# A nanobody against ClpS, step by step

The target was the ATP-dependent Clp protease adapter protein ClpS, from Alphaproteobacteria.

Target sequence: MSDIDTKPQAVERTKTKQPPLYKVILLNDDYTPREFVVVVLKAVFRMTEEQSYRVMMTAHQLGVCVVATYTRDIAESKTTEANDMGRSAGHPLEFSTEPEE

Starting nanobody, numbered sequentially along the chain: EVQLVESGGRLVRTGGSLRLSCAASGRTSNIYSMGWFRQAPGKEREVVAAISIRSGGTWHADFVKGRFTISRDNAKNTVYLQMNSLKPEDTAVYYCAAKTISPGFTHTSDYWGQGTQVTVSS

This is the structural model for those sequences.
Amino acid sequence: MSDIDTKPQAVERTKTKQPPLYKVILLNDDYTPREFVVVVLKAVFRMTEEQSYRVMMTAHQLGVCVVATYTRDIAESKTTEANDMGRSAGHPLEFSTEPEE
Amino acid sequence: EVQLVESGGRLVRTGGSLRLSCAASGRTSNIYSMGWFRQAPGKEREVVAAISIRSGGTWHADFVKGRFTISRDNAKNTVYLQMNSLKPEDTAVYYCAAKTISPGFTHTSDYWGQGTQVTVSS
Repeated sequence: MSDIDTKPQAVERTKTKQPPLYKVILLNDDYTPREFVVVVLKAVFRMTEEQSYRVMMTAHQLGVCVVATYTRDIAESKTTEANDMGRSAGHPLEFSTEPEE
Repeated sequence: EVQLVESGGRLVRTGGSLRLSCAASGRTSNIYSMGWFRQAPGKEREVVAAISIRSGGTWHADFVKGRFTISRDNAKNTVYLQMNSLKPEDTAVYYCAAKTISPGFTHTSDYWGQGTQVTVSS
């Protein structure tokens, strides 16, 4: 069942310690084709085409766009998967993970 | 905040080979991309090759494909450009560039080296 929940107040002593959250960030490059970026955003981050296009264009215009936020292990796994797709396709595509806070 | 120092440019004969190096220093942990550009006299600066620091993905311009290869040393903040089968039209000043991402991910910045001259004689 459910797992989770969003605030499993592991009580007590955990009150002083919460798992840190991490952002996955798309970093612009001028070389990866735009439609490939959209493919990766849909496949790895389960975005709709419209969401993917907006994220891709934001990164193009501003240099960077936050894609999603996860716990550390999930953020790192998603980042690795997306970067591997870019490398396997011969593009210098880069996603990065950074602490949200 | 990031400084880039190129080295390795010199005079070589047509058909020769040369390896350029670019060492990064300063706040290098924020670098996510590095690349090589060149500018020949009277021409606009043009991108030659680029590399993504974390993913390792690379890109090379069509006019150097098969002849030039960008790479990096994982243990050092250094990228290289191996140039083979050099032609007189490769004569240019070659610049190293790096892109960084700010803390908080609000913007990116570009840094450039001073350039290194490559001259290919007939």

Every structure and outcome here was computed rather than measured.

## Step 1: p.Tyr32Asp

We began with p.Tyr32Asp in the binder's CDR1, which ranked far worse than the start. Tyr32 had rested against the target's Leu27, and with aspartate the binder could not be placed reliably. A short, charged side chain was probably a poor partner for that hydrophobic strand residue. The start remained the current lead.

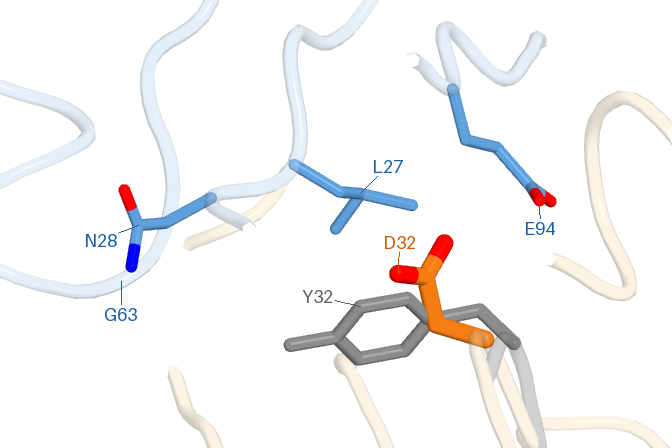
The p.Tyr32Asp variant laid onto the earlier pose, with the old side chain gray, the new one orange, and target Leu27, Asn28, Gly63 and Glu94 blue. Each close-up shows one of several predicted models, with close polar atoms joined by dashes; some don't hold up in repeat predictions, and the text doesn't count them.

## Step 2: p.Ser33Glu + p.Ile101Val

Next came p.Ser33Glu + p.Ile101Val, in CDR1 and CDR3, and the design ranked far better. Ser33 had made no steady contact, whereas glutamate just reached the target's loop residues Asn28, Asp29 and Tyr31. Ile101 had lain against target Leu27 and Val64, and the smaller valine kept only Leu27. These modest changes did not explain so large a gain, and neither replacement could be credited alone. Both were carried forward.

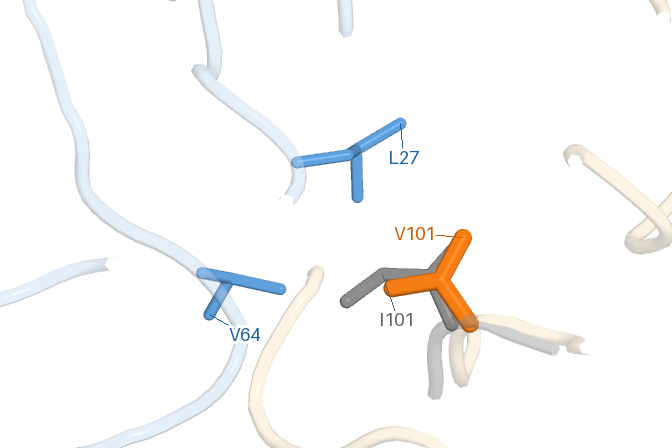
The p.Ile101Val replacement beside target Leu27 and Val64.

## Step 3: p.Tyr32Arg + p.Phe105Leu

With p.Tyr32Arg + p.Phe105Leu, the binder ranked worse than the current lead. Arginine stayed against target Leu27 and formed a salt bridge with Glu94, but the binder's Arg54 lost its own bridge to that glutamate and its hydrogen bond to target Ser96. The two arginines may have competed for one partner. In CDR3, leucine kept phenylalanine's contacts with target Ile25 and Glu98 but gave up Leu27 and Ser96. Neither replacement was kept.

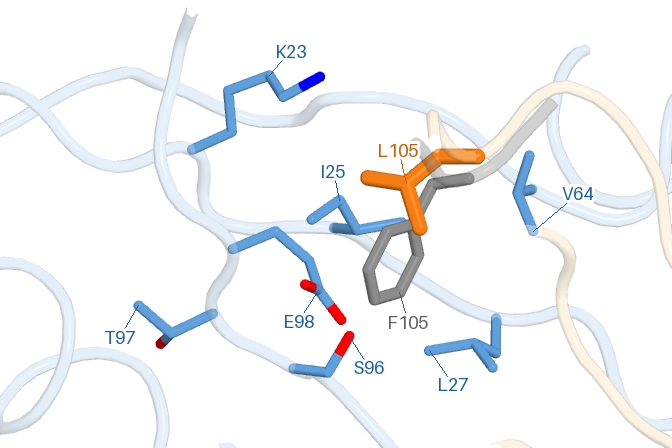
The p.Phe105Leu replacement among target residues including Ile25, Leu27, Ser96 and Glu98.

## Step 4: p.Phe105Gly

On its own, p.Phe105Gly ranked far better and became the current lead. The ring had covered target Ile25, Leu27, Ser96 and Glu98, while glycine only grazed that surface. Next door, however, the binder's Gly104 gained a backbone hydrogen bond to target Lys23. Losing the bulky ring may have let CDR3 settle more comfortably against the strands, so broad contact had not necessarily meant a good fit.

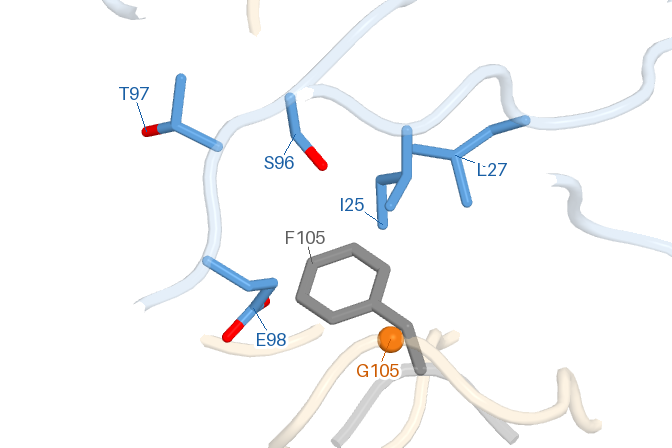
The p.Phe105Gly replacement with target Ile25, Leu27, Ser96, Thr97 and Glu98.

## Step 5: p.Ser52Gly + p.Gly105Asn

The pair p.Ser52Gly + p.Gly105Asn ranked better. In CDR2, position 52 gave up its packing against target Pro92 and its hydrogen bond to Glu94, but the binder's Ser55 picked up hydrogen bonds to that glutamate. In CDR3, Asn105 leaned on target Ile25 and hydrogen-bonded to Glu98, although the bond to target Lys23 disappeared. A small amide plausibly suited this partly hydrophobic, partly charged spot, but either replacement could have driven the gain. Both entered the current lead.

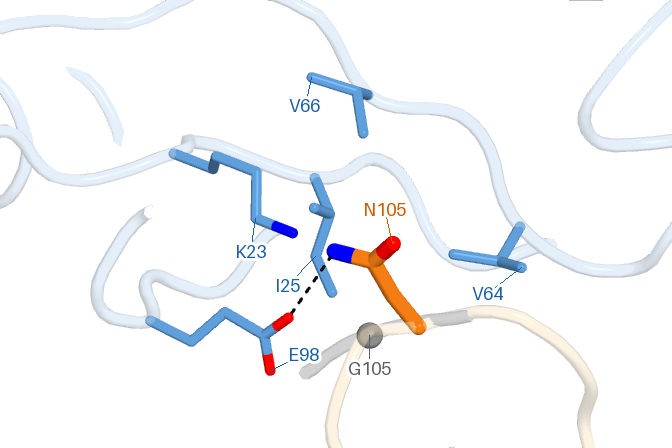
The p.Gly105Asn replacement near target Lys23, Ile25, Val64, Val66 and Glu98.

## Step 6: p.Trp59Glu + p.Asn105Ile

Then came p.Trp59Glu + p.Asn105Ile, which ranked far worse and was dropped. No dependable binding arrangement emerged. Trp59 in CDR2 had lain against the target's Tyr31 and Pro92, rings that glutamate would cover poorly, and isoleucine could not reproduce asparagine's side-chain hydrogen bond to target Glu98. Either loss might have been responsible.

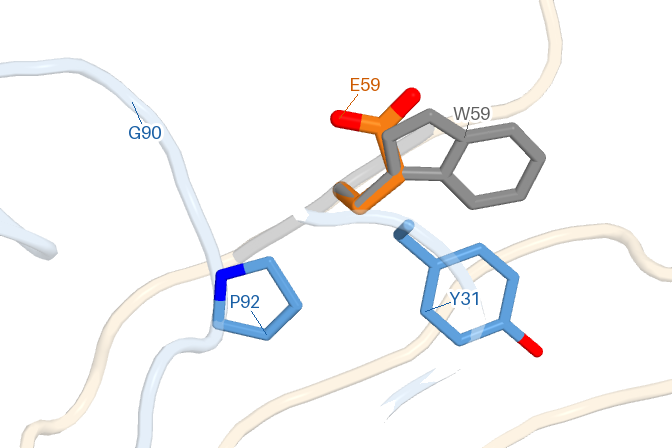
The p.Trp59Glu replacement, with the variant laid onto the earlier pose, beside target Tyr31, Gly90 and Pro92.

## Step 7: p.Tyr32Met + p.His107Trp

The design carrying p.Tyr32Met + p.His107Trp ranked far worse. Methionine kept tyrosine's contacts with target Leu27 and Glu94 and added Phe95 and Ser96, while position 107 still only brushed target Val64. In CDR3, Lys99 took over from Val101 against target Leu27, and Gly104 lost a backbone hydrogen bond to target Glu98. That disturbance may have outweighed the extra packing. The current lead stood.

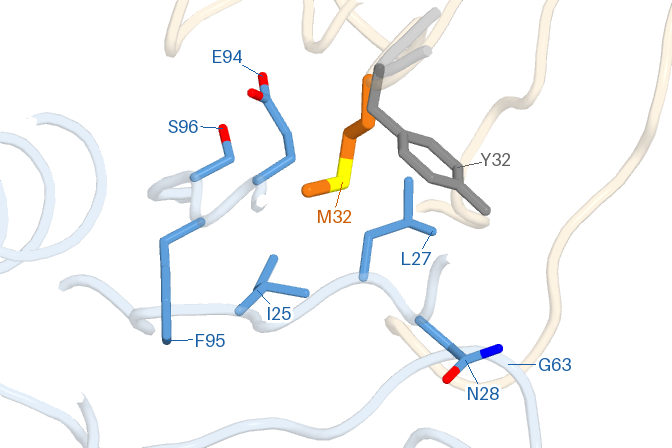
The p.Tyr32Met replacement facing target residues including Leu27, Glu94, Phe95 and Ser96.

## Step 8: p.Ile53Asp + p.Arg54Phe

Neighboring CDR2 replacements, p.Ile53Asp + p.Arg54Phe, ranked far worse and were discarded. The binder's placement became uncertain. Ile53 had sat at the edge of target Glu94, where an aspartate could have brought like charges together. Arg54 had touched the target's helix at Thr79 and hydrogen-bonded to Thr97, and a rigid, nonpolar ring may have fitted badly there.

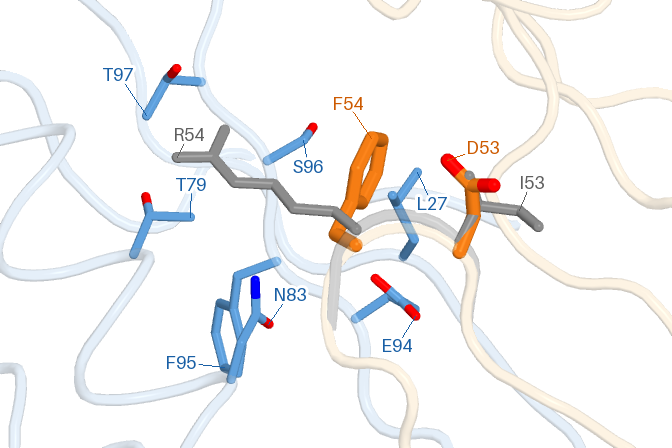
The p.Ile53Asp + p.Arg54Phe replacements with target residues including Thr79, Glu94 and Thr97.

## Step 9: p.Gly52Asn + p.Gly56Gln

In the same loop, p.Gly52Asn + p.Gly56Gln ranked far worse, leaving the current lead unchanged. Gly52 had skimmed target Pro92 and Glu94, and Gly56 had skimmed target Arg87. With the amides in place, no convincing complex was predicted. Perhaps they crowded the interface, or the turn needed backbone angles that glycine adopts most easily.

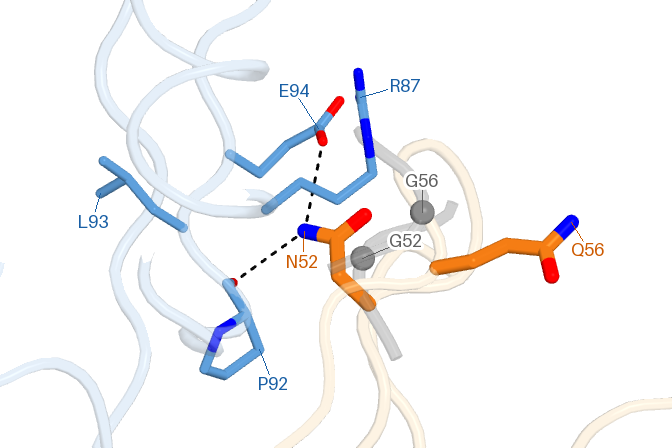
The p.Gly52Asn + p.Gly56Gln replacements beside target Arg87, Pro92, Leu93 and Glu94.

## Step 10: p.Trp59Lys

The single replacement p.Trp59Lys ranked far worse and was not kept. Lysine still lay against target Tyr31 and Pro92, and the binder's Tyr32 even gained a hydrogen bond to the backbone of target Asn28. Reaching the same partners was apparently not enough: a thin, flexible, charged chain probably could not match tryptophan's broad, flat face against those rings.

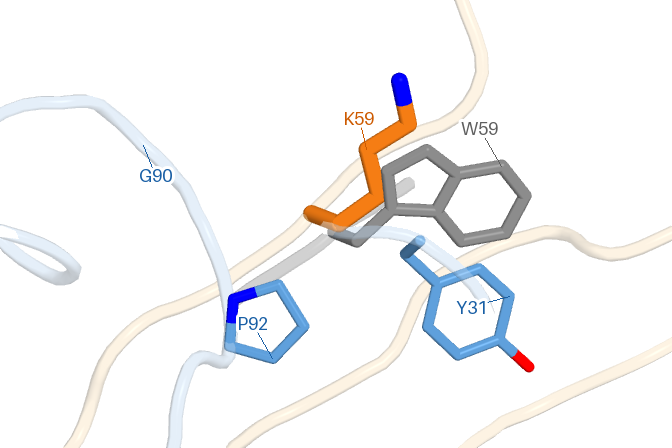
The p.Trp59Lys replacement next to target Tyr31, Gly90 and Pro92.

## Step 11: p.Ser55Thr + p.Asp110Thr

After p.Ser55Thr + p.Asp110Thr, the design ranked far worse. Thr55 retained serine's packing against target Asn83 and its backbone bond to Arg87, but lost the hydrogen bonds to target Leu93 and Glu94. The added methyl group may have upset a snug polar network. Position 110 in CDR3 made no steady contact either way, though an indirect effect remained possible. A new salt bridge from binder Lys99 to target Asp30 did not rescue the pair, which was dropped.

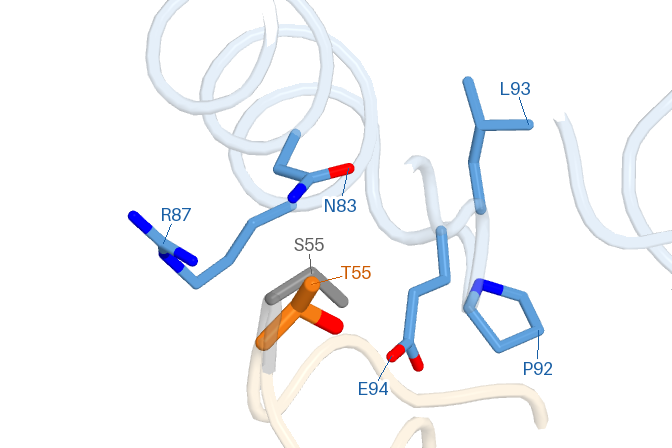
The p.Ser55Thr replacement amid target Asn83, Arg87, Pro92, Leu93 and Glu94.

## Step 12: p.Thr58Leu + p.Ser102Gly

The combination p.Thr58Leu + p.Ser102Gly ranked worse and was set aside. In CDR2, leucine only brushed target Gly90, His91 and Pro92, as threonine had. In CDR3, position 102 lost its faint contact with target Glu98, and the binder's Gly104 and Asn105 both lost their hydrogen bonds to it. Ser102 may have helped hold that loop in shape.

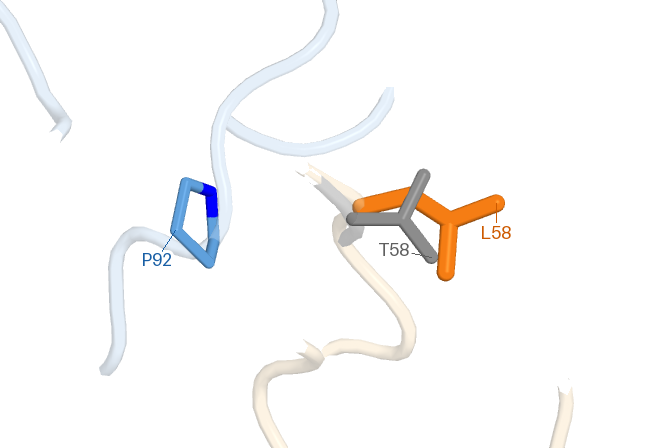
The p.Thr58Leu replacement beside target Pro92.

## Step 13: p.Thr108Val + p.Asp110Gln

Within CDR3, p.Thr108Val + p.Asp110Gln ranked about the same as the current lead, which stayed in place. Valine, similar in shape to threonine, kept the contact with target Gly63 and added Val64, suggesting that the hydroxyl was dispensable. Position 110 still had no steady partner. Binder Lys99 again bridged to target Asp30, with no net benefit.

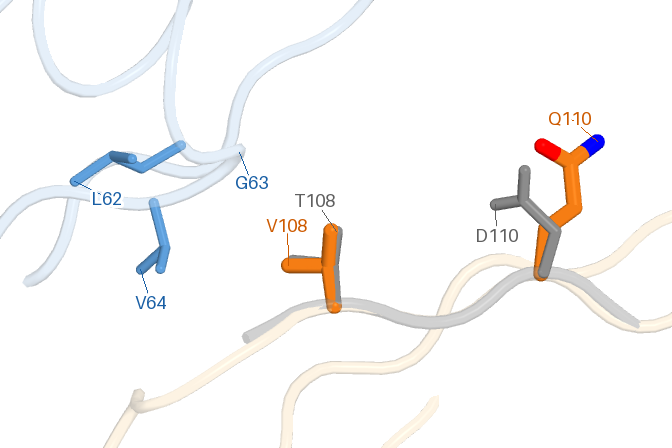
The p.Thr108Val + p.Asp110Gln replacements with target Leu62, Gly63 and Val64.

## Step 14: p.Ala50Asp + p.Asn105Ile

Combining p.Ala50Asp + p.Asn105Ile gave a design that ranked far worse, with no trustworthy position on the target. Ala50 in CDR2 had nestled against target Tyr31, where aspartate would probably have buried a charge. Isoleucine again removed the amide that had bonded to target Glu98, so the causes could not be separated. Neither replacement was retained.

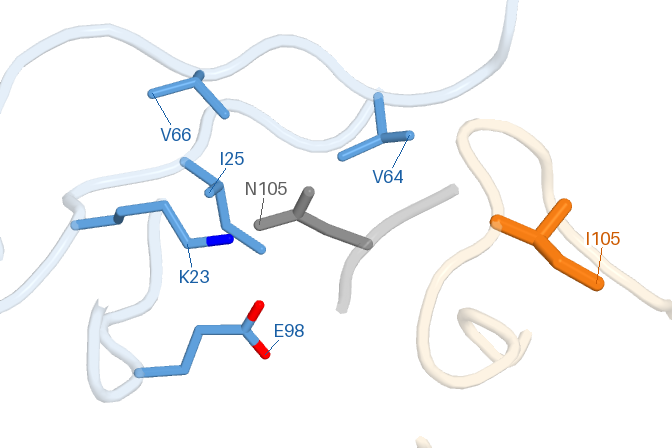
The p.Asn105Ile replacement, with the variant laid onto the earlier pose, near target residues including Ile25 and Glu98.

## Step 15: p.Ser55Glu + p.Asn105Ile

The variant p.Ser55Glu + p.Asn105Ile ranked far worse and was discarded. Its complex could not be modelled with confidence. Ser55 had fitted between the target's helix and its Leu93 and Glu94, where a longer, acidic side chain risked both crowding and repulsion. Isoleucine at binder position 105 had now appeared in three poor designs, but never alone, so its share stayed unknown.

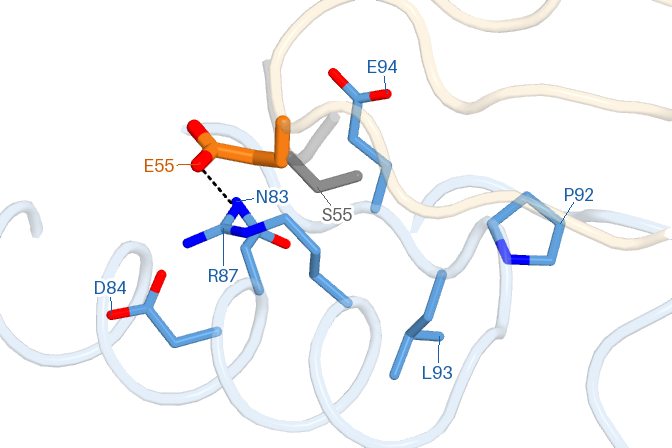
The p.Ser55Glu replacement among target residues including Asn83, Arg87, Leu93 and Glu94.

## Step 16: p.Arg54Gln

With p.Arg54Gln, the ranking was essentially unchanged, and the current lead was retained. Glutamine lost arginine's contacts with target Thr79 and Thr97 but preserved the backbone hydrogen bond to Glu94. The backbone therefore seemed to matter more here than arginine's charge or reach.

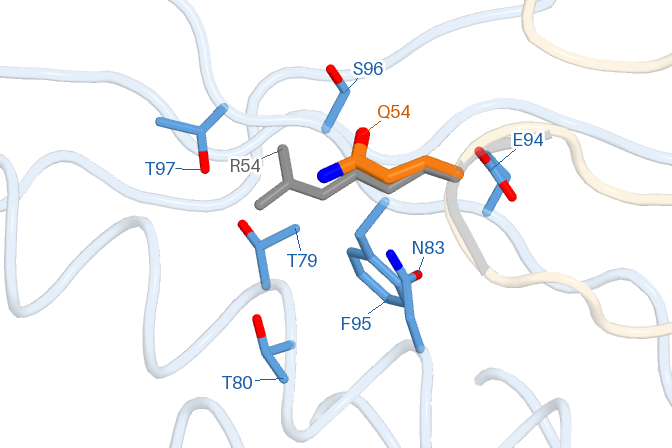
The p.Arg54Gln replacement near target residues including Thr79, Glu94 and Thr97.

## p.Ser33Glu + p.Ser52Gly + p.Ile101Val + p.Phe105Asn

The best design overall came from step 5 and carried these four replacements. It ranked far better than the start, and its interface was predicted with confidence.

Final sequence: EVQLVESGGRLVRTGGSLRLSCAASGRTSNIYEMGWFRQAPGKEREVVAAIGIRSGGTWHADFVKGRFTISRDNAKNTVYLQMNSLKPEDTAVYYCAAKTVSPGNTHTSDYWGQGTQVTVSS

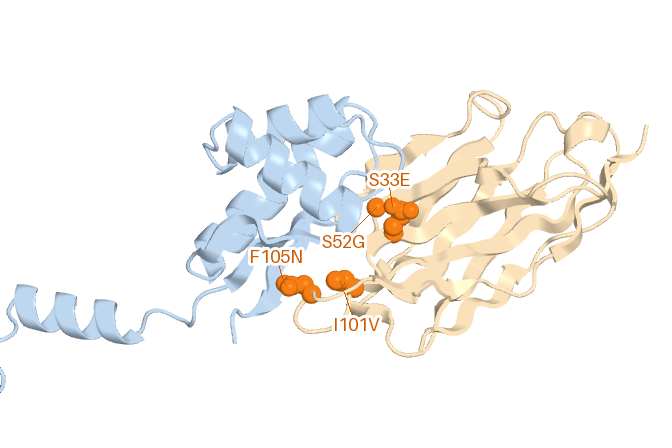
The whole final complex, with the target pale blue, the binder pale orange and the side chains differing from the start as orange spheres.

## What the predictions favored against ClpS

The predictions favored aromatic side chains at two binder positions: Trp59 against target Tyr31 and Pro92, and Tyr32 against target Leu27 and Glu94. Small nonpolar residues completed the packing, with binder Val47 and Ala50 on target Tyr31, and binder Val101 on target Leu27 and Val64. Val101 arrived with Glu33, and their contributions were never separated.

In CDR2, the favored arrangement was compact, with glycines at 52 and 56 and a serine at 55 hydrogen-bonding to target Arg87, Leu93 and Glu94. Binder position 54 accepted arginine or glutamine. In CDR3, position 105 did better as glycine than as phenylalanine, and the best design had asparagine there, bonded to target Glu98. Threonine or valine appeared acceptable at binder position 108.

The predictions disfavored charge in place of Tyr32 or Trp59. Less certainly, because the replacements came in pairs, they also disfavored acids at binder positions 50, 53 and 55, larger side chains at 52, 55 and 56, and changes that cost CDR3 its hydrogen bonds to target Glu98.